The target is HTH_XRE from *Clostridioides difficile*, a helix-turn-helix domain of a family best known for binding DNA. The problem its surface poses is one of mixed chemistry. Thr54 lies in a loop, and the neighbouring helices present cations (Arg55, Lys60), aromatic rings (Tyr56, Trp57) and the polar side chains of His66 and Gln67. A binder must answer positive charge and still find surfaces to bury. The structures and the binding outcomes described here all come from a structure prediction model; none has been measured.

Target sequence: MVIYSIYYYVIIYYVLSSIYIVFGTYFRYYIIKKVAIKLLDIQINKLLENQNKTRYWLAKQIGMTHQNLTKLANNNTNSIKFDSLEKICMALKCSPNELFGWEQDK

The binder is a nanobody, numbered sequentially along the chain shown.

Starting binder sequence: QVQLVESGGGLVQVGGSLRLSCVVSGSTADDGYLGWYRQAPGKRREMVADIDVNGNAEYAGSVKGRFTISRDNAKKTSYLQMNNVKPEDTGVYYCRLEDDYLYWGQGTQVTVSS

The predicted pose of the binder on its target:
Amino acid sequence: MVIYSIYYYVIIYYVLSSIYIVFGTYFRYYIIKKVAIKLLDIQINKLLENQNKTRYWLAKQIGMTHQNLTKLANNNTNSIKFDSLEKICMALKCSPNELFGWEQDK
Amino acid sequence: QVQLVESGGGLVQVGGSLRLSCVVSGSTADDGYLGWYRQAPGKRREMVADIDVNGNAEYAGSVKGRFTISRDNAKKTSYLQMNNVKPEDTGVYYCRLEDDYLYWGQGTQVTVSS
């Protein structure tokens, strides 16, 4: 009787621990997937390709160095000035949402 | 009309060296960006090296320290010096000019053999 009771507790604990591991794994997967889905992914290269234009051309249109524009276009920066944002959107004839690549219904 | 003509491709042994050249003709901006891209069979075209009018170069990590890009602005020519070549360097090498538009050469085959 006592041995079977301990055995049931071990089995129940193992099952609950497995459920906890599964839920912990799912929550970790959800967090990783949320982080892996970029909330902001600069689409300058795609927008330029769609218009048959280059970063060289865009840099001249907005008064930015090609080097700085390339860092921005490759998502190698952590900020953008409002003035630059406005000029880029005007030159590419795009919205800020299109520029930032936000996941929204099209 | 802008035209890019590559030369210098061919067969090279592993660990060997090869020099590619690209001559740009036609009306282009003097300060355009010259570069080299490559495409292996079954792979997407990838950047190898790029160089601005002042000689500042960028390289793919896979070729850094082995390949050197340079340019002669008077001749409107770019060069890719390929040293210590590896089998994974095999592919079609394309010259690229970036000014207001992208211009591509027809490509030159580089084959690295053992």

In the starting model, CDR1 and CDR3 do most of the work. Binder Ala29, Asp31 and Tyr33 gather around target Tyr56, with Asp31 also paired to Lys60 and Tyr33 reaching His66. Binder Glu98 hydrogen-bonds to the backbone of Arg55 and Tyr56 and to His66, Asp99 uses its own backbone to hydrogen-bond to Thr54, and Leu102 rests against Thr54. Each variant below is built on the parent sequence, meaning the best design so far, and its edits are carried forward only if it is predicted to improve on that parent.

**Gly32Glu**

Gly32 sits in CDR1 and, having no side chain, makes only slight contact with target Tyr56. The edit puts a long, acidic side chain there. With Gly32Glu in place, the binder appears, by prediction, to underperform the parent sequence by a wide margin. The model gives no reliable placement for Glu32, so its contacts cannot be read. A plausible reason is that there is little room for a side chain at this point.

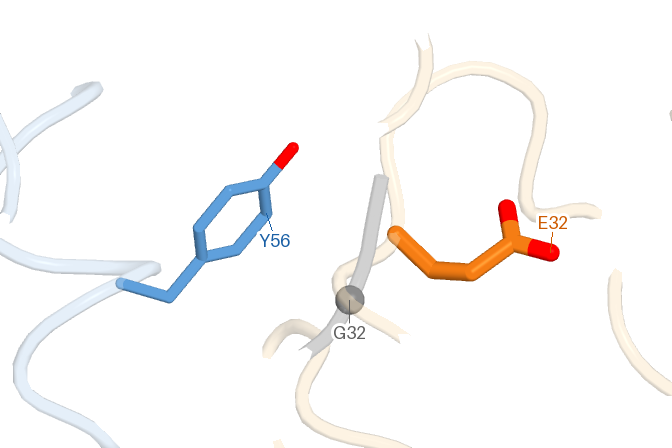
Gly32Glu in CDR1, with the old residue in gray, the new one in orange and target Tyr56 in blue. Only one of the repeated predictions is pictured each time, with dashes for its possible hydrogen bonds; the text counts only contacts that most of the models share.

**Asn56Tyr + Glu58Gln**

Both residues lie in CDR2, and neither Asn56 nor Glu58 holds a steady contact with the target. One edit adds an aromatic ring; the other replaces an acid with its neutral amide. It seems that Asn56Tyr + Glu58Gln, when placed in the parent sequence, is favorable to predicted binding, by a plain margin. Tyr56 of the binder now lies against target His66 and Gln67, and Gln58 against Thr70. Nearby, binder Asp50 gains a salt bridge with Arg55. The larger ring probably gives CDR2 a surface to bury, though the two edits are not separated. Both are carried forward into the new parent sequence.

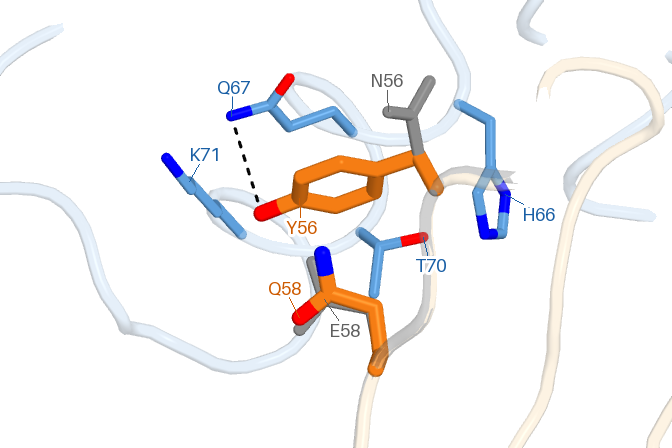
Asn56Tyr + Glu58Gln in CDR2, beside target His66, Gln67, Thr70 and Lys71.

**Asp50Thr + Asp100Ser**

Asp50, in CDR2, forms a salt bridge with target Arg55 and a hydrogen bond to His66. Asp100, in CDR3, only grazes Thr54, Tyr56 and Trp57. Both edits exchange an acid for a small hydroxyl side chain. Computed scoring of Asp50Thr + Asp100Ser against the target places it far below the parent sequence. Thr50 keeps no steady contact, while Ser100 rests against Trp57. Binder Tyr56 also loses its contact with Gln67. A neutral threonine cannot pair with Arg55, which may account for part of the loss; the share due to Ser100 is unknown.

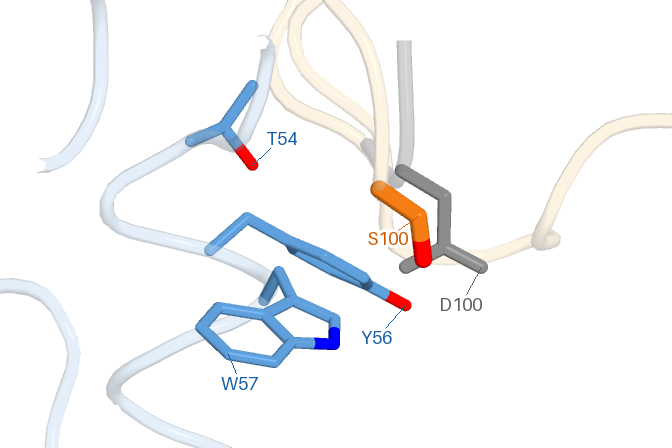
Asp100Ser in CDR3, near target Thr54, Tyr56 and Trp57.

**Asp31Asn + Tyr33His**

These are CDR1 residues. Asp31 hydrogen-bonds to target Tyr56, lies against it and pairs with Lys60; Tyr33 spans Arg55, Tyr56 and His66. It is binding to the target that is assessed for the Asp31Asn + Tyr33His variant; the variant is predicted to bind far less strongly than the parent sequence. Neither new residue is placed with confidence. Histidine's ring is smaller and more polar than tyrosine's, and may cover this patch less well, but the pair does not show which edit matters more.

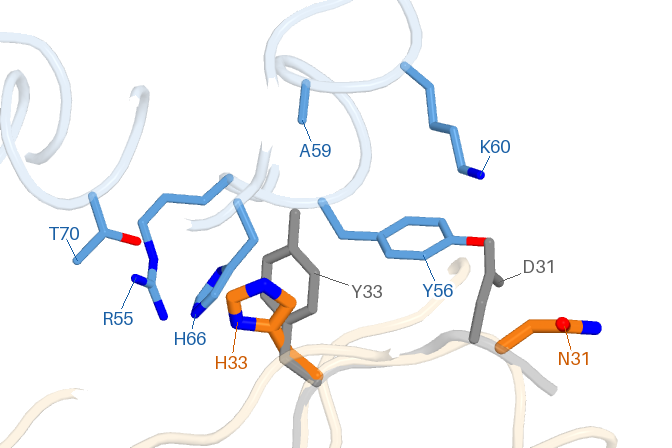
Asp31Asn + Tyr33His laid onto the parent's pose, with target Arg55, Tyr56, Ala59, Lys60, His66 and Thr70.

**Gly32Asn + Tyr56Met**

Gly32 again makes only slight contact with target Tyr56, while the Tyr56 introduced into the binder's CDR2 covers His66 and Gln67. The edits add a polar side chain at the first position and swap an aromatic ring for a flexible thioether at the second. With Gly32Asn + Tyr56Met in place, the binder appears, in the model, to fall far short of the parent sequence. Neither new side chain is reliably placed. Losing the flat ring at 56 may hurt, but so may the added bulk at 32.

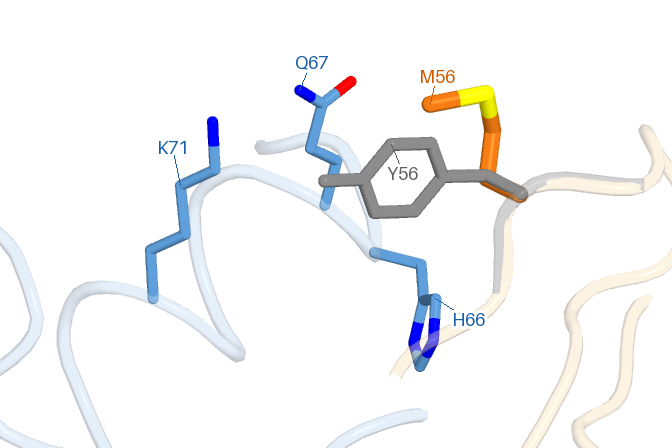
Tyr56Met in CDR2, laid onto the parent's pose, with target His66, Gln67 and Lys71.

**Asp50Ser**

This edit tests position 50 by itself. Asp50 holds its salt bridge with target Arg55 and its hydrogen bond to His66; serine is shorter and uncharged. It seems that Asp50Ser, when placed in the parent sequence, is unfavorable to predicted binding, a plain loss rather than a large one. Ser50 has no steady contact. Binder Tyr33 no longer lies against Arg55, nor Tyr56 against Gln67, although Asp100 gains contact with Trp57. The likeliest reason is the lost negative charge opposite Arg55.

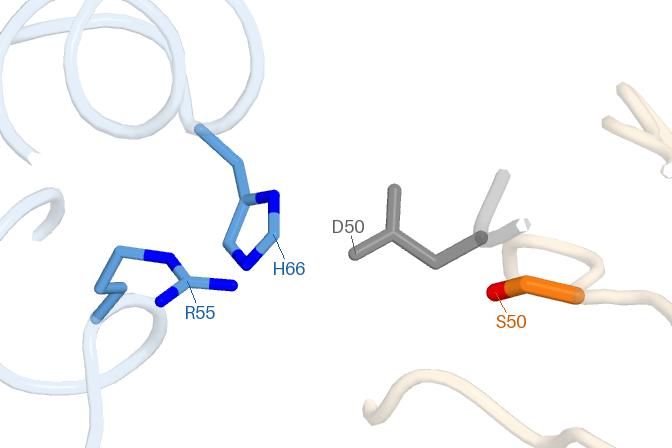
Asp50Ser in CDR2, facing target Arg55 and His66.

**Gly32Phe + Tyr101Phe**

Gly32 comes up once more, now with a large aromatic replacement. Tyr101, in CDR3, makes slight contact with target Thr54, and its edit removes only a hydroxyl group. Computed scoring of Gly32Phe + Tyr101Phe against the target places it far below the parent sequence. Neither phenylalanine is confidently positioned. The original contacts are too slight to explain so large a drop; bulk at position 32 is a reasonable suspect, but not an isolated one.

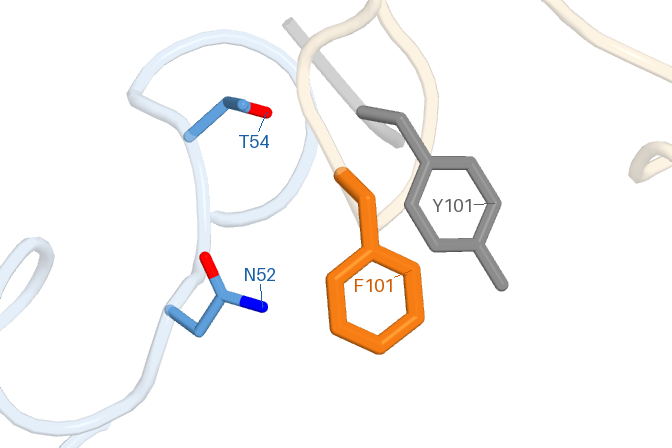
Tyr101Phe in CDR3, near target Asn52 and Thr54.

**Asp50Gln + Asp99Ile**

Asp50 carries the salt bridge with target Arg55 and the hydrogen bond to His66. Asp99, in CDR3, hydrogen-bonds to Thr54 through its own backbone and lies against Tyr56. The edits give a neutral amide and a greasy, branched side chain. It is binding to the target that is assessed for the Asp50Gln + Asp99Ile variant; the variant is expected to bind much less strongly than the parent sequence. No dependable contacts emerge for either residue. Glutamine's lack of charge opposite Arg55 probably contributes, while the effect of Ile99 stays unresolved.

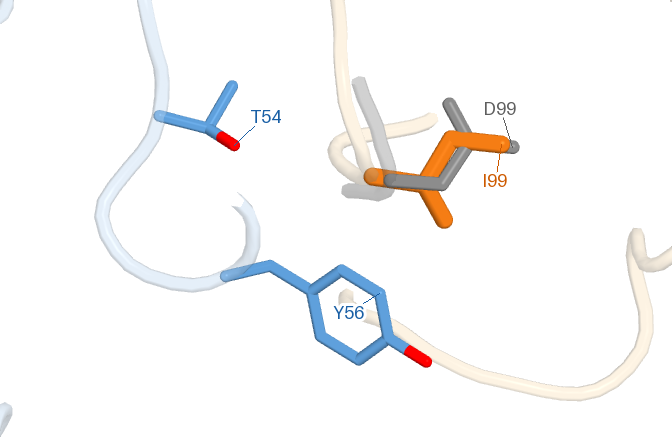
Asp99Ile in CDR3, near target Thr54 and Tyr56.

**Asp52Asn + Tyr56Asn**

Both positions are in CDR2. Asp52 lies against target His66, and binder Tyr56 against His66 and Gln67. The first edit removes a charge; the second restores the starting residue. With Asp52Asn + Tyr56Asn in place, the binder appears, by prediction, to underperform the parent sequence severely. Neither asparagine holds a steady contact, and the salt bridge between Asp50 and Arg55 disappears, even as Glu98 regains a hydrogen bond to His66. Small polar side chains probably offer too little surface here, though the edits cannot be told apart.

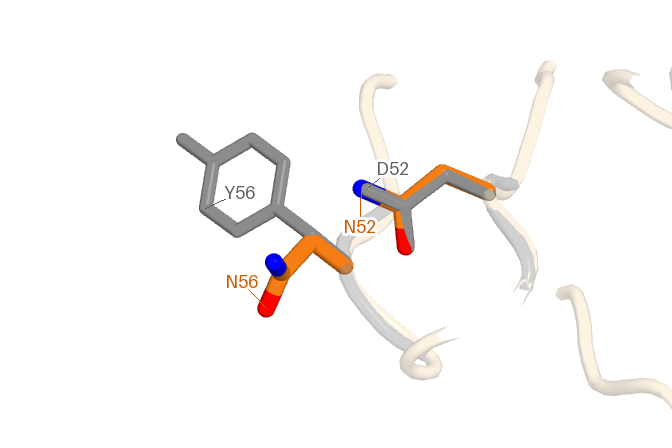
Asp52Asn + Tyr56Asn in CDR2, with no target residue close enough to be drawn.

**Glu98Tyr + Asp100Tyr**

Glu98, in CDR3, forms a salt bridge with target Arg55, hydrogen-bonds to the backbone of Arg55 and Tyr56, and rests against Thr54. Asp100 has only slight contacts. Both acids become tyrosine. It seems that Glu98Tyr + Asp100Tyr, when placed in the parent sequence, is strongly unfavorable to predicted binding. The model does not settle either ring. Tyrosine cannot supply the negative charge that Glu98 offers Arg55, a likely cost, but this pair leaves the two edits entangled.

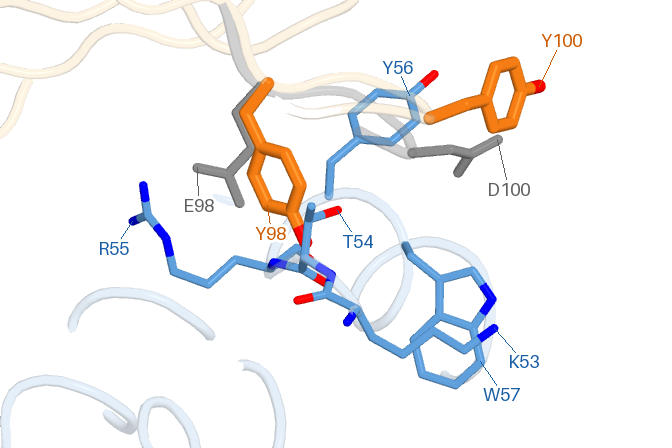
Glu98Tyr + Asp100Tyr in CDR3, laid onto the parent's pose, with target Lys53, Thr54, Arg55, Tyr56 and Trp57.

**Tyr33Leu + Leu102Ile**

Tyr33, in CDR1, touches target Arg55, Tyr56 and His66; Leu102, in CDR3, rests against Thr54. One edit trades an aromatic ring for an aliphatic chain, the other merely moves a branch. Computed scoring of Tyr33Leu + Leu102Ile against the target places it far below the parent sequence. Neither residue has a reliable new position. Leucine lacks both the ring and the hydroxyl of tyrosine, which may be the larger change, though the pair does not prove it.

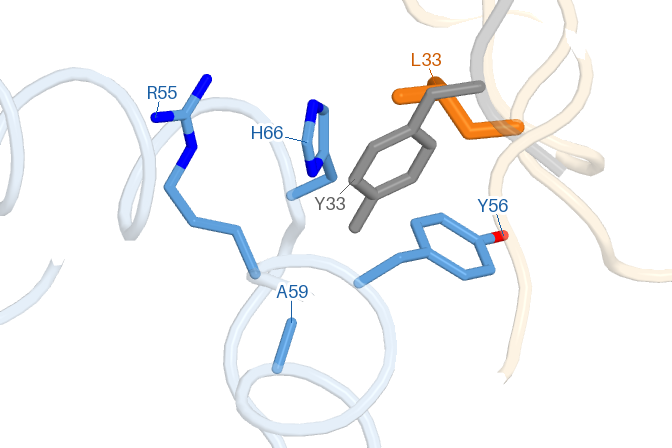
Tyr33Leu in CDR1, near target Arg55, Tyr56, Ala59 and His66.

**Glu98Gln**

Here Glu98, with its salt bridge to target Arg55 and its hydrogen bonds to the backbone of Arg55 and Tyr56, becomes its neutral, nearly equal-sized amide. It is binding to the target that is assessed for the Glu98Gln variant; the variant is predicted to bind far less strongly than the parent sequence. Gln98 keeps the backbone hydrogen bonds and the contact with Thr54, but loses the salt bridge. Since so much else survives, the missing charge is the likely reason.

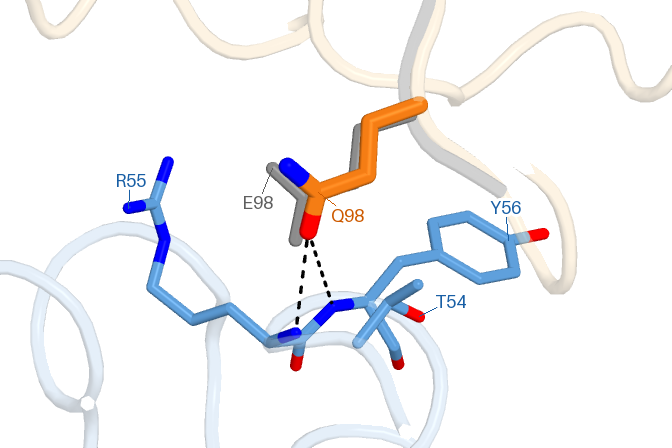
Glu98Gln in CDR3, with target Thr54, Arg55 and Tyr56.

**Glu98Tyr**

This variant separates one edit from the earlier tyrosine pair. Glu98 has the same contacts to lose: the salt bridge with target Arg55, the backbone hydrogen bonds and the touch on Thr54. With Glu98Tyr in place, the binder appears, by computation, to fall far behind the parent sequence. Tyr98 has no trustworthy placement. The edit is thus enough for a large predicted loss without Asp100Tyr, in keeping with a need for negative charge near Arg55.

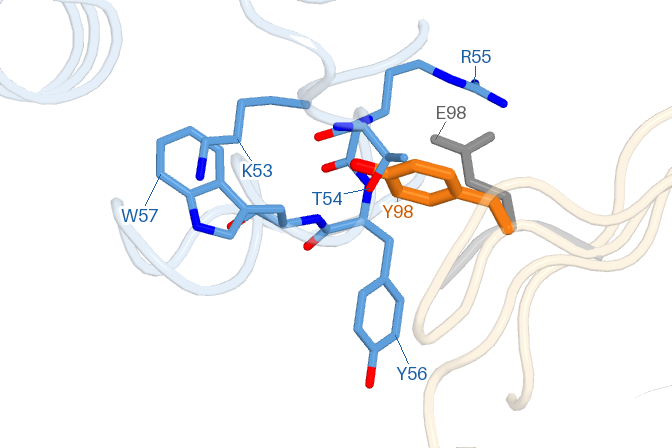
Glu98Tyr in CDR3, laid onto the parent's pose, with target Lys53, Thr54, Arg55, Tyr56 and Trp57.

**Asp31Glu + Tyr56Asp**

Asp31 pairs with target Lys60 and both hydrogen-bonds to and lies against Tyr56; binder Tyr56 covers His66 and Gln67. The edits lengthen one acid and replace a ring with another acid. It seems that Asp31Glu + Tyr56Asp, when placed in the parent sequence, is highly unfavorable to predicted binding. Glu31 stays against target Tyr56, with a hydrogen bond from its backbone, but no longer pairs with Lys60. Asp56 hardly meets His66. Asp100 does pair with Lys60, without rescuing the prediction. The lost ring surface at 56 is a plausible cause, not an isolated one.

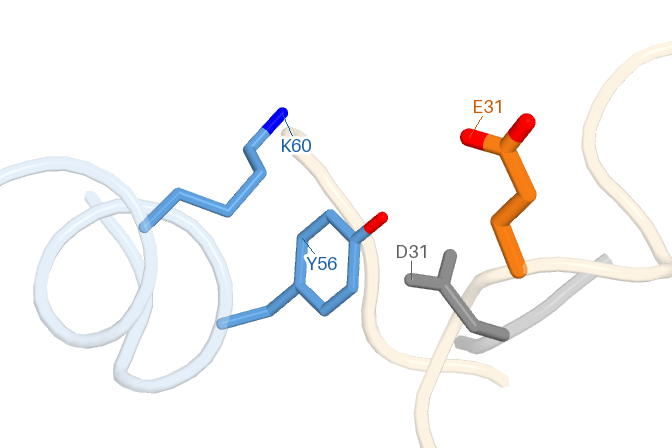
Asp31Glu in CDR1, near target Tyr56 and Lys60.

**Asp50Gln + Glu98Gln**

Asp50 and Glu98 both form salt bridges with target Arg55, one from CDR2 and the other from CDR3. The edits neutralise both. Computed scoring of Asp50Gln + Glu98Gln against the target places it far below the parent sequence. Neither glutamine is confidently placed. Two lost charges opposite Arg55 fit the result, but Glu98Gln alone already gives a large predicted loss, so the added cost of Gln50 is unclear.

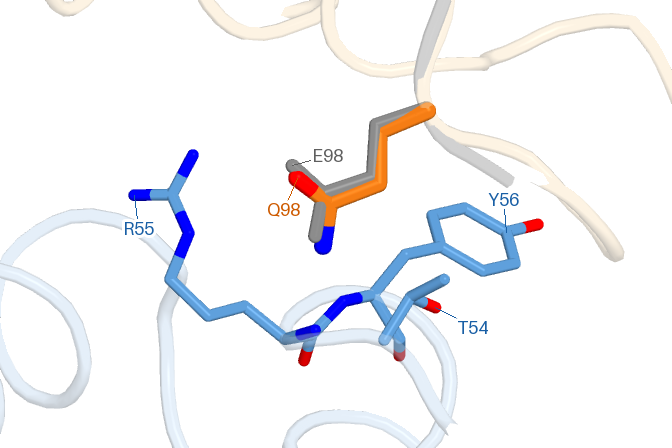
Glu98Gln in CDR3, laid onto the parent's pose, with target Thr54, Arg55 and Tyr56.

**Asp52Leu**

Asp52, in CDR2, lies against target His66 without a salt bridge. The edit replaces its charge with a larger, hydrophobic side chain. It is binding to the target that is assessed for the Asp52Leu variant; the variant is predicted to bind more strongly than the parent sequence, by a plain margin. Leu52 covers both His66 and Gln67. Around it, Tyr33 gains a hydrogen bond to His66, Asn54 one to Gln67, and binder Tyr56 reaches Lys71, while Asp31 loses its salt bridge with Lys60. Leucine probably buries more nonpolar surface than aspartate. The edit is carried forward.

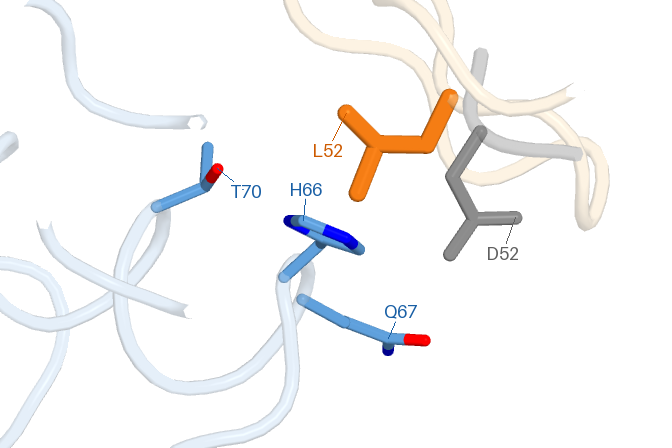
Asp52Leu in CDR2, with target His66, Gln67 and Thr70.

**What this target wants from a binder**

The overall best design combines Asn56Tyr, Glu58Gln and Asp52Leu. It is predicted to bind far better than the starting sequence, though confidence in its modelled interface is only moderate.

Final binder sequence: QVQLVESGGGLVQVGGSLRLSCVVSGSTADDGYLGWYRQAPGKRREMVADILVNGYAQYAGSVKGRFTISRDNAKKTSYLQMNNVKPEDTGVYYCRLEDDYLYWGQGTQVTVSS

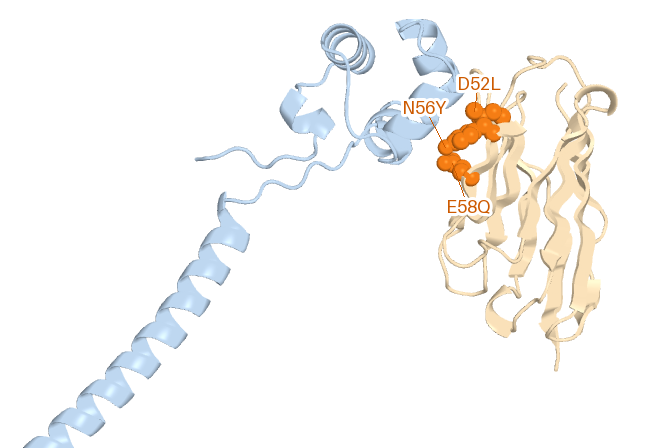
The whole final complex, with the target in pale blue, the binder in pale orange and the side chains that differ from the start as orange spheres.

The predictions favor negative charge facing target Arg55. Glu98 is the clearest case: both glutamine and tyrosine, each tested alone, bring large predicted losses. Asp50 follows, with a plain loss on change to serine; threonine and glutamine also fare badly there, but only in company with other edits.

CDR2 is favored as a surface laid over His66 and Gln67. Leucine at 52 is supported by a single edit. Tyrosine at 56 arrived together with Gln58, so credit is shared, and its replacements by methionine, asparagine and aspartate all came with second edits. The pattern still favors a broad aromatic side chain there. In the final model, Gln58 hydrogen-bonds to Asn74.

In CDR1, the predictions favor keeping Tyr33 over histidine or leucine, and Asp31 over asparagine or glutamate, although every one of those tests was paired. Asp31's value need not lie in its salt bridge with Lys60, which the final model lacks. Gly32 is best left alone: glutamate by itself is costly, and asparagine and phenylalanine appear only in poor pairs. In CDR3, Asp99 and Leu102 keep their contacts with Thr54 in the final model, but their own contributions remain untested in isolation.

What to avoid, then, is neutralising the acids that face Arg55, adding a side chain at 32, and putting small polar or charged residues where CDR2 needs surface to cover His66 and Gln67.